Tuning a minibinder against a bacterial PIN-family toxin

The target was the PIN-family toxin component of a bacterial toxin-antitoxin system, possibly one domain of a longer protein.

Target sequence: MRVFFDSNVLLSAALWPHGATAACYRSAVAHEHVIVVSDYVLDEVRRVSERKFPARVGVIEQFLVAMRDFTVQVGTPTKATSEESAVRDEADRPVLRGAKAAGCDFLVTGDRDLLEADIRSPSVLTPAEYVSRYSTD

Starting binder, 72 residues: MTEKEKALKRALMMSVKAQKPQLAFDNDGDPEKLEEALRNYLRDILRNDKDFSSRYSDEEIDEYVEEMMRLI

Structure prediction before any mutation:
Amino acid sequence: MRVFFDSNVLLSAALWPHGATAACYRSAVAHEHVIVVSDYVLDEVRRVSERKFPARVGVIEQFLVAMRDFTVQVGTPTKATSEESAVRDEADRPVLRGAKAAGCDFLVTGDRDLLEADIRSPSVLTPAEYVSRYSTD
Amino acid sequence: MTEKEKALKRALMMSVKAQKPQLAFDNDGDPEKLEEALRNYLRDILRNDKDFSSRYSDEEIDEYVEEMMRLI
Repeated sequence: MRVFFDSNVLLSAALWPHGATAACYRSAVAHEHVIVVSDYVLDEVRRVSERKFPARVGVIEQFLVAMRDFTVQVGTPTKATSEESAVRDEADRPVLRGAKAAGCDFLVTGDRDLLEADIRSPSVLTPAEYVSRYSTD
Repeated sequence: MTEKEKALKRALMMSVKAQKPQLAFDNDGDPEKLEEALRNYLRDILRNDKDFSSRYSDEEIDEYVEEMMRLI
């Protein structure tokens, strides 16, 4: 299984160890799922960390370094696809595009525009839905 | 130890490595507070894992946490 994580999932996992997004990382590692992130997502993580969490930029960078052993970093194709037009927010379209190009089975996000879009592949899940599906039981 | 328990242990070791910086930040870098925070972190995850907690008592979970603390 290949699981794409968006920027807010990465940030939340780094900053809230007891939260649902941190549980997603644990579940993915426990099930030997390949965690996928794109250059677009990583650039957004860095921009948001500097803007919203300036005191924790170092913490967030250390999280990203530690997770390199468990993640695959991919590029984002520049050519839009017809399928991404289902995503209302144009800024979210490169997230979906990268996940599809990397052959991801899941896109884990809290973003309503991605969750509400009629997307057949990848399966778009909240962090809680992913954890519920892939518990350790 | 079952395959599920081995998988959980692997995930916990990854999580400690990845999330120790935020736990240290929350505890002002104090080594003793960080150690307690890591114990609490591991204990909470194990006690809330339905499979693990159905097979082990709270005392057995605390012993397992101490074994993990020696590895980190």

The site was largely helical. One stretch of the target, from Ala13 to Glu32, included a loop carrying Pro17 and His18. Another ran from Ala55 to Phe70, and the C-terminal Thr136 and Asp137 lay at one end. The binder laid its first helix across this surface, with further contacts from its second helix, the following loop and the start of its third helix. All structures and binding outcomes here were computed, not measured in an experiment.

Round 1. With p.Ala18Pro in place, predicted binding was far weaker than for the starting design, which remained the current lead. Binder Ala18, in the first helix, had rested against target Phe63 and Met67, whereas the variant had no reliable docked arrangement. Proline lacks the amide hydrogen a helix needs and probably distorted the main binding element.

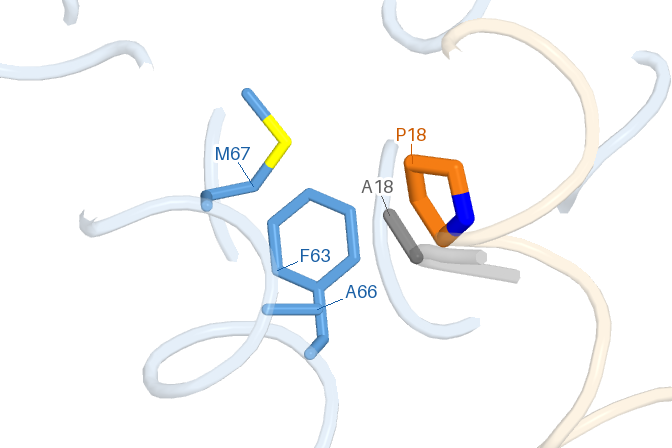
The p.Ala18Pro variant laid onto the earlier pose near target Phe63, Ala66 and Met67, with the old side chain gray, the new one orange and target residues blue. The close-ups each come from a single predicted structure, whose polar contacts are dashed; only those that persist from model to model count as bonds in the text.

Round 2. When p.Asp44Asn went into the binder, predicted affinity fell, and the substitution was dropped. Asp44, in the second helix, had only grazed target His18, and asparagine made no consistent contact. The lost negative charge may have mattered, but so faint a contact explained little.

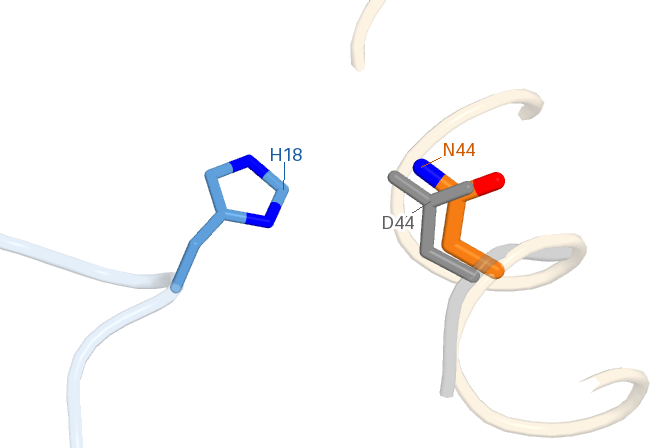
Binder p.Asp44Asn beside target His18.

Round 3. According to the model, p.Ala7Leu likely diminished binding greatly, so it was not kept. Ala7, early in the first helix, had sat against target Ala30. Leucine also reached target Glu32, but binder Arg10 lost its salt bridge to Glu32 and its hydrogen bond to the Ala30 backbone. The larger side chain seemed to crowd a close approach, and new contacts from binder Ser15 and Gln19 to target Tyr25 did not compensate.

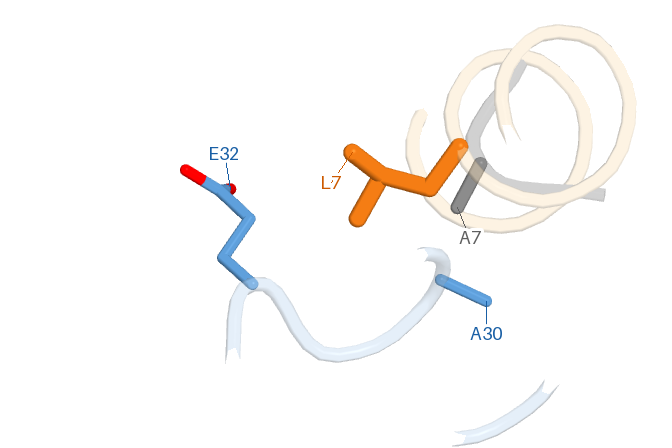
Binder p.Ala7Leu with target Ala30 and Glu32.

Round 4. With p.Lys4Tyr/p.Asp44Ser, predicted binding was much weaker than for the current lead, and the pair was discarded. Binder Lys4 had lain against target Thr136 and Asp137, hydrogen bonding to the latter's backbone, while Asp44 had brushed His18. The variant could not be placed with confidence. Losing a positive charge beside the acidic tail was a plausible cause, but neither substitution was tested alone.

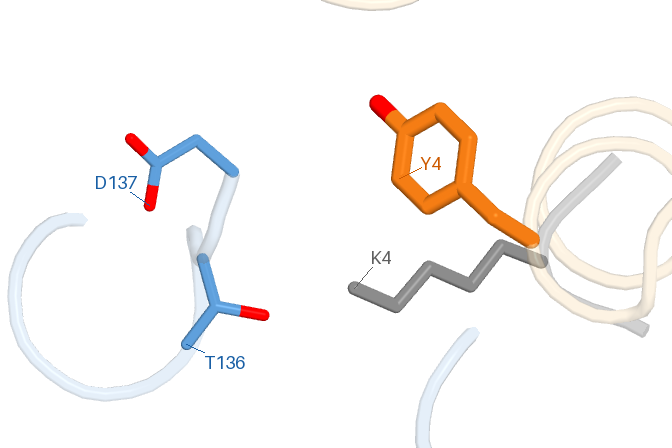
Binder p.Lys4Tyr with target Thr136 and Asp137.

Round 5. Introducing p.Ala18Val raised predicted affinity, and this variant became the current lead. Valine kept alanine's contacts with target Phe63 and Met67 and added Ala66 and Phe70, while binder Lys17 shifted from Ala66 to Phe70. The extra methyl groups apparently filled this hydrophobic patch better, outweighing losses that included the salt bridge from binder Arg10 to target Glu32.

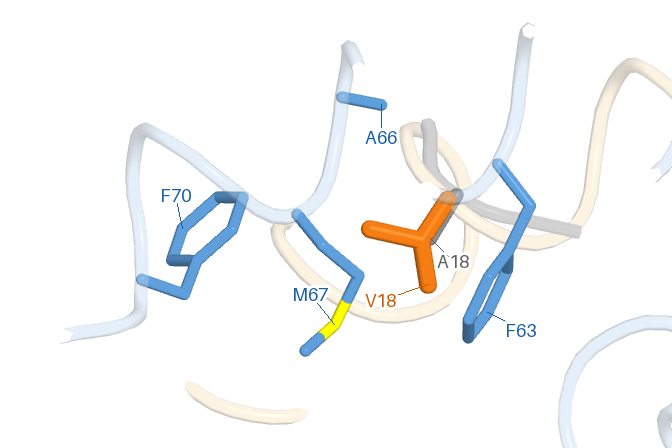
Binder p.Ala18Val among target Phe63, Ala66, Met67 and Phe70.

Round 6. The model suggested that p.Phe25Leu weakened binding, and phenylalanine stayed. Both side chains, late in the first helix, met target Arg56 and Val59, so the contacts alone did not explain the drop. An aromatic ring may have covered these residues more fully and suited the arginine's flat, charged end. Binder Val18 and Gln19 picked up target Tyr25 without offsetting the loss.

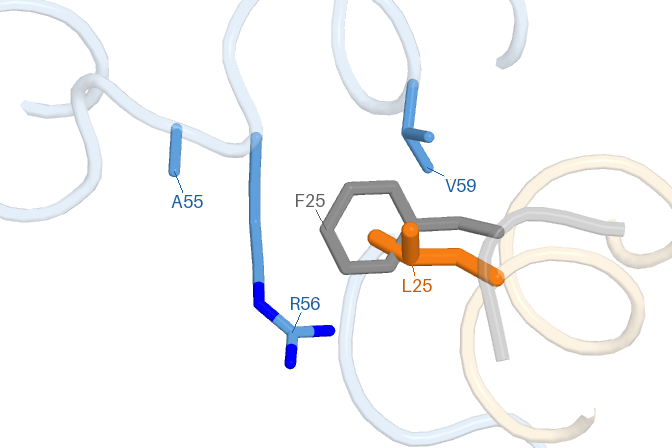
Binder p.Phe25Leu near target Ala55, Arg56 and Val59.

Round 7. With p.Ala7Gly in place, predicted binding about matched that of the current lead, which was retained. Glycine scarcely reached target Ala30, where alanine had packed. Taken with the leucine result, this suggested that the position mainly needed to stay small and that its methyl group contributed little.

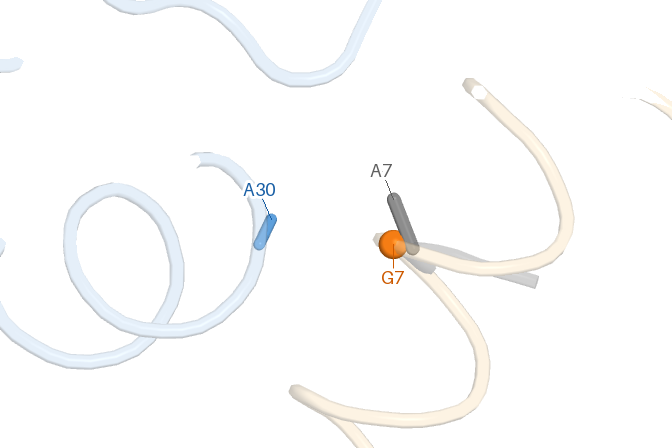
Binder p.Ala7Gly opposite target Ala30.

Round 8. Putting p.Leu12Gln/p.Ile45Val into the binder lowered predicted affinity, and neither was carried forward. Leu12, in the first helix, had skimmed target Arg26, and glutamine made no lasting contact. At position 45, in the second helix, valine lay against Arg26 as isoleucine had. Binder Arg10 lost its hydrogen bonds to the backbone of target Val29 and Ala30, hinting at a shifted helix, though the effect could not be assigned to either substitution.

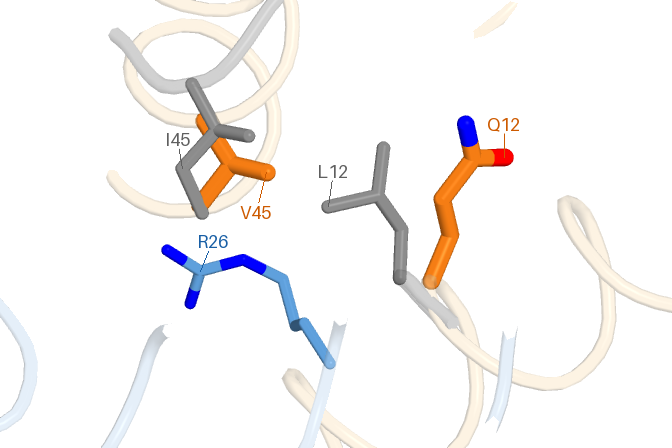
Binder p.Leu12Gln/p.Ile45Val around target Arg26.

Round 9. By the model's account, p.Asp49Asn likely enhanced binding, and it joined Val18 in the current lead. Asp49, in the loop after the second helix, had hydrogen bonded to target Thr136 but sat close to the equally negative Asp137. Asparagine kept that bond and added one to the Thr136 backbone. A neutral amide of similar size presumably relieved the repulsion while supplying a hydrogen bond donor.

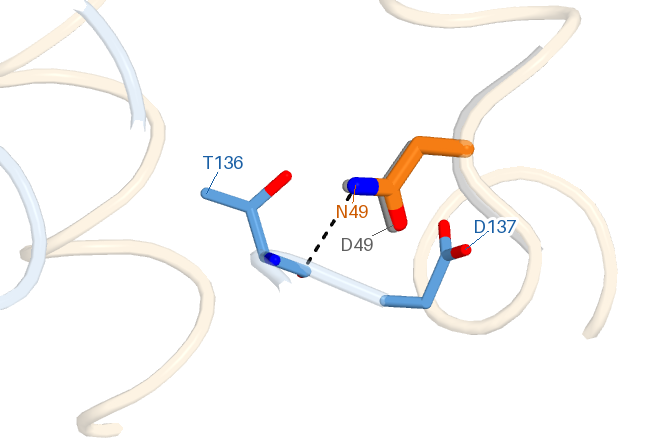
Binder p.Asp49Asn with target Thr136 and Asp137.

Round 10. With p.Gln22Tyr, predicted binding was far weaker, and the current lead stood. Gln22, in the first helix, had nestled against target Leu15, Pro17 and Val59. Tyrosine kept Val59 but traded the others for Ala14 and Phe63, hydrogen bonding to the Ala14 backbone. Binder Pro21 came off target Val59, and even distant Lys4 lost its bond to Asp137, suggesting that the rigid ring fitted only by displacing the helix.

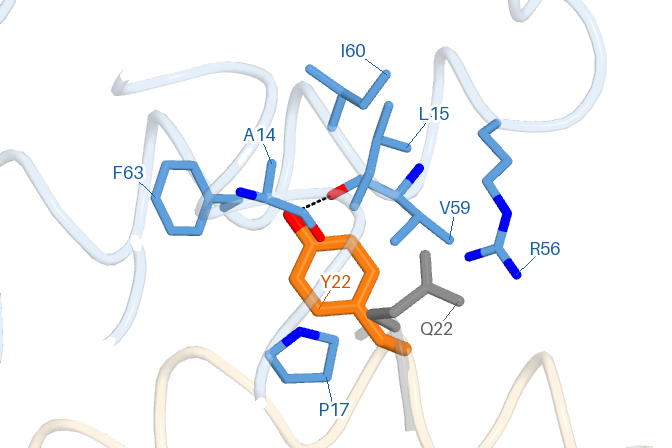
Binder p.Gln22Tyr among target Ala14, Leu15, Pro17, Arg56, Val59, Ile60 and Phe63.

Round 11. When p.Gln22Met/p.Ile45Gln went in, predicted affinity held, and the pair was not adopted. Methionine preserved glutamine's contacts with target Leu15, Pro17 and Val59 and added Arg56, while Gln45 had only a glancing hold on Arg26. Binder Tyr41 lost its hydrogen bond to the target Pro17 backbone, and Val18 and Gln19 gained target Tyr25. These gains and losses may have balanced.

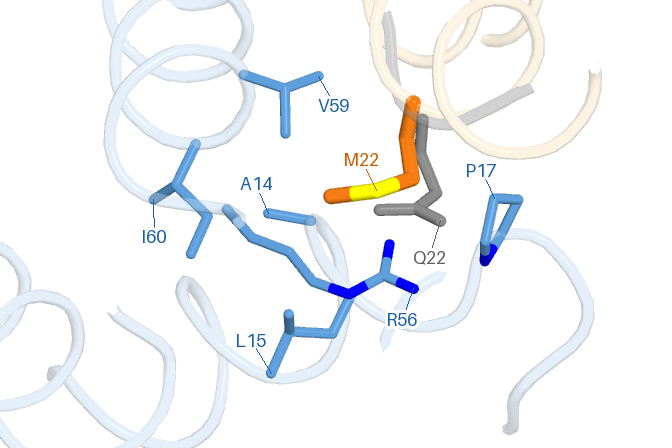
Binder p.Gln22Met with target Ala14, Leu15, Pro17, Arg56, Val59 and Ile60.

Round 12. The model indicated that p.Gln22Phe/p.Phe25Ile sharply diminished binding, so both were left out. The original residues had together covered target Leu15, Pro17, Arg56 and Val59, but the variant yielded no trustworthy complex. A ring at 22 and an aliphatic side chain at 25 had each fared poorly before, so either or both could have been responsible.

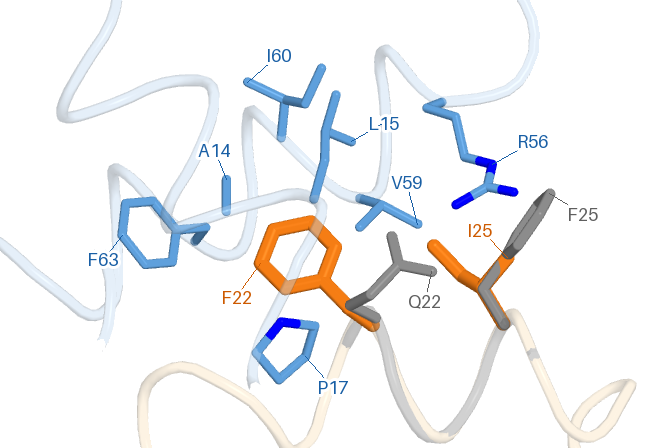
The p.Gln22Phe/p.Phe25Ile variant laid onto the earlier pose, with target Ala14, Leu15, Pro17, Arg56, Val59, Ile60 and Phe63.

Round 13. With p.Gln22Met alone, predicted binding was about the same as for the current lead, and glutamine stayed. Methionine again touched target Leu15, Pro17 and Val59, although binder Pro21 slipped off Val59. A slender, flexible shape seemed to matter more at this position than polarity.

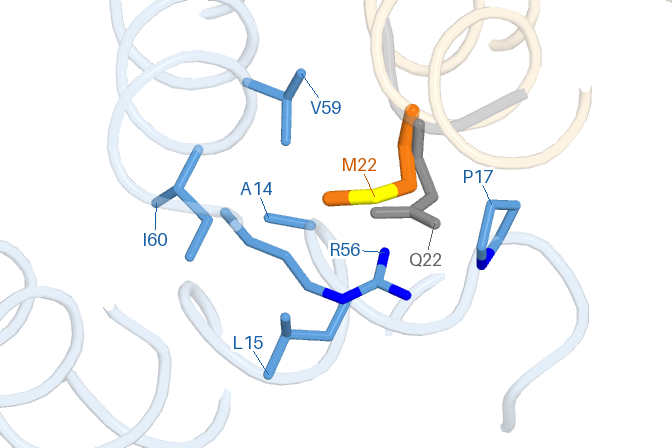
Binder p.Gln22Met near target Ala14, Leu15, Pro17, Arg56, Val59 and Ile60.

Round 14. Introducing p.Ile45Gln alone left predicted affinity steady and the current lead unchanged. Glutamine replaced isoleucine's packing against target Arg26 with a hydrogen bond to it, while binder Tyr41 and Asn49 each gave up a hydrogen bond, to target Pro17 and Thr136 respectively. The arginine, with its hydrocarbon stem and charged tip, apparently accepted either kind of neighbor.

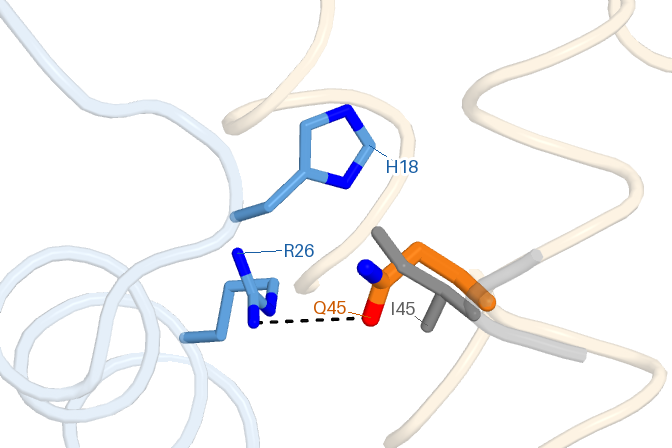
Binder p.Ile45Gln with target His18 and Arg26.

Round 15. According to the model, p.Asp51Ser likely had no effect on binding, and it was not retained. Both residues, at the start of the third helix, made only marginal contact with target Asp137. Unlike the charge at 49, this one was probably too peripheral for its removal to help.

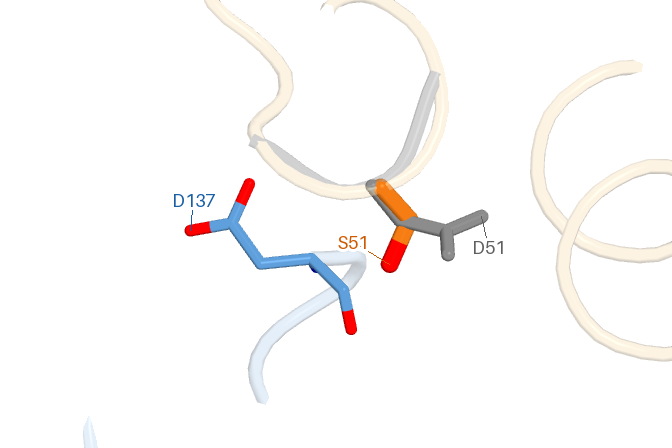
Binder p.Asp51Ser near target Asp137.

Round 16. With p.Ser15Ala in place, predicted binding was level with the current lead, so serine remained. Ser15, in the first helix, had leaned on target Arg26, and alanine touched Tyr25 as well. The hydroxyl appeared dispensable. Binder Val18 and Gln19 also reached target Tyr25, a shift that had recurred with unrelated substitutions and so said little about this one.

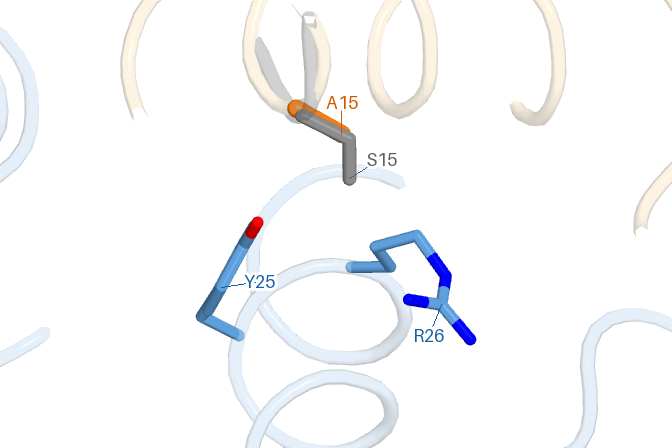
Binder p.Ser15Ala with target Tyr25 and Arg26.

Round 17. When p.Gln19Phe/p.Asn27Ala entered the binder, predicted affinity rose, making this variant the current lead. Gln19, in the first helix, had touched target Pro17 and hydrogen bonded to the Ala13 backbone. Phenylalanine gave up that bond but settled among target Ala13, Pro17, Ala22, Tyr25 and Phe63, a largely nonpolar pocket suited to a ring. Binder position 27 made no stable target contact before or after. Phe19 was the likelier contributor, but it was not tested alone, and alanine could have steadied the helix.

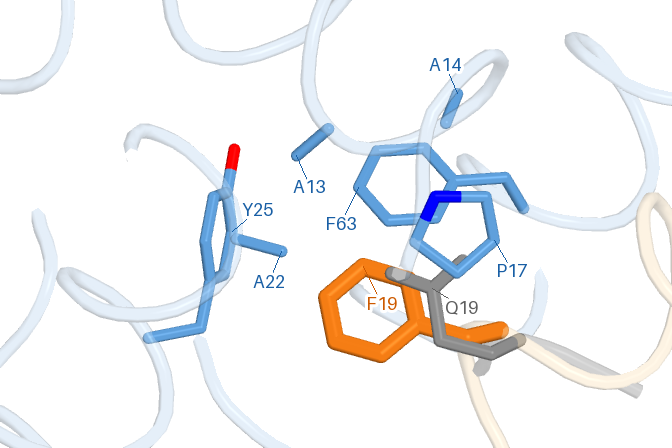
Binder p.Gln19Phe among target Ala13, Ala14, Pro17, Ala22, Tyr25 and Phe63.

Round 18. The model suggested that p.Pro21Leu greatly weakened binding, and proline was kept. Pro21, in the first helix, had rested on target Val59 and Gln62, but leucine retained only Gln62. Neighboring Gln22 lost target Leu15 and its hydrogen bond to Arg56, and bonded to the Ala14 backbone instead. This proline, present from the start, may have shaped the helix to follow the target's surface.

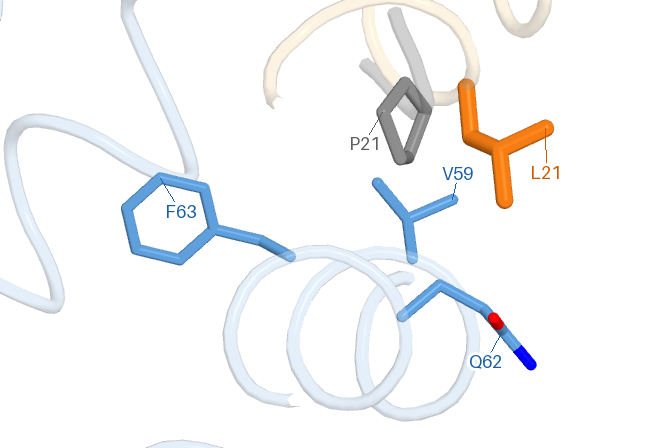
Binder p.Pro21Leu with target Val59, Gln62 and Phe63.

The best design overall came from round 17 and carried p.Ala18Val/p.Gln19Phe/p.Asn27Ala/p.Asp49Asn. Its interface was modelled with confidence, and its predicted binding was far better than that of the starting design.

Final binder: MTEKEKALKRALMMSVKVFKPQLAFDADGDPEKLEEALRNYLRDILRNNKDFSSRYSDEEIDEYVEEMMRLI

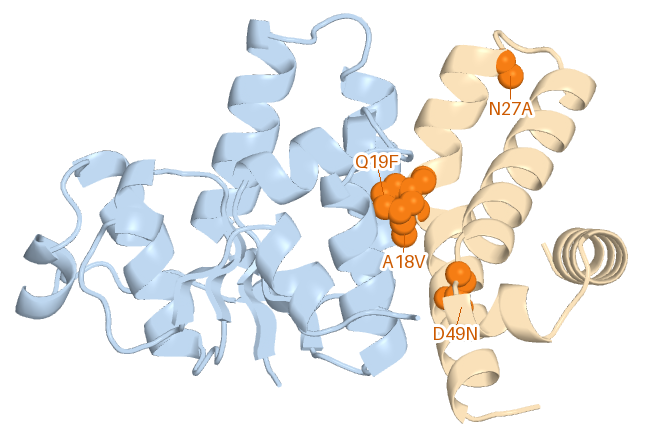
The whole final complex, with the target pale blue, the binder pale orange and the side chains that differ from the start as orange spheres.

The predictions favored a hydrophobic center on the binder's first helix: valine at 18 against target Phe63, Ala66, Met67 and Phe70, and, with less direct evidence, phenylalanine at 19 between target Pro17, Tyr25 and Phe63. Beyond these, they favored proline at 21, a flexible glutamine or methionine at 22, and an aromatic ring at 25 over target Arg56 and Val59. At the other end, they preferred a small residue at 7 facing target Ala30 and a neutral amide at 49 beside the acidic tail.

Binder Lys4, Arg10, Lys17 and Tyr41 supplied polar contacts in the final model, and Ala11 and Met14 added packing, though none was varied alone. Positions 15, 45 and 51 tolerated the single substitutions tried, whereas 44 did better as aspartate than asparagine. The features to avoid, by these predictions, were proline at 18, bulk at 7, a rigid ring at 22, leucine at 21 or 25, and a negative charge pressed close to target Asp137.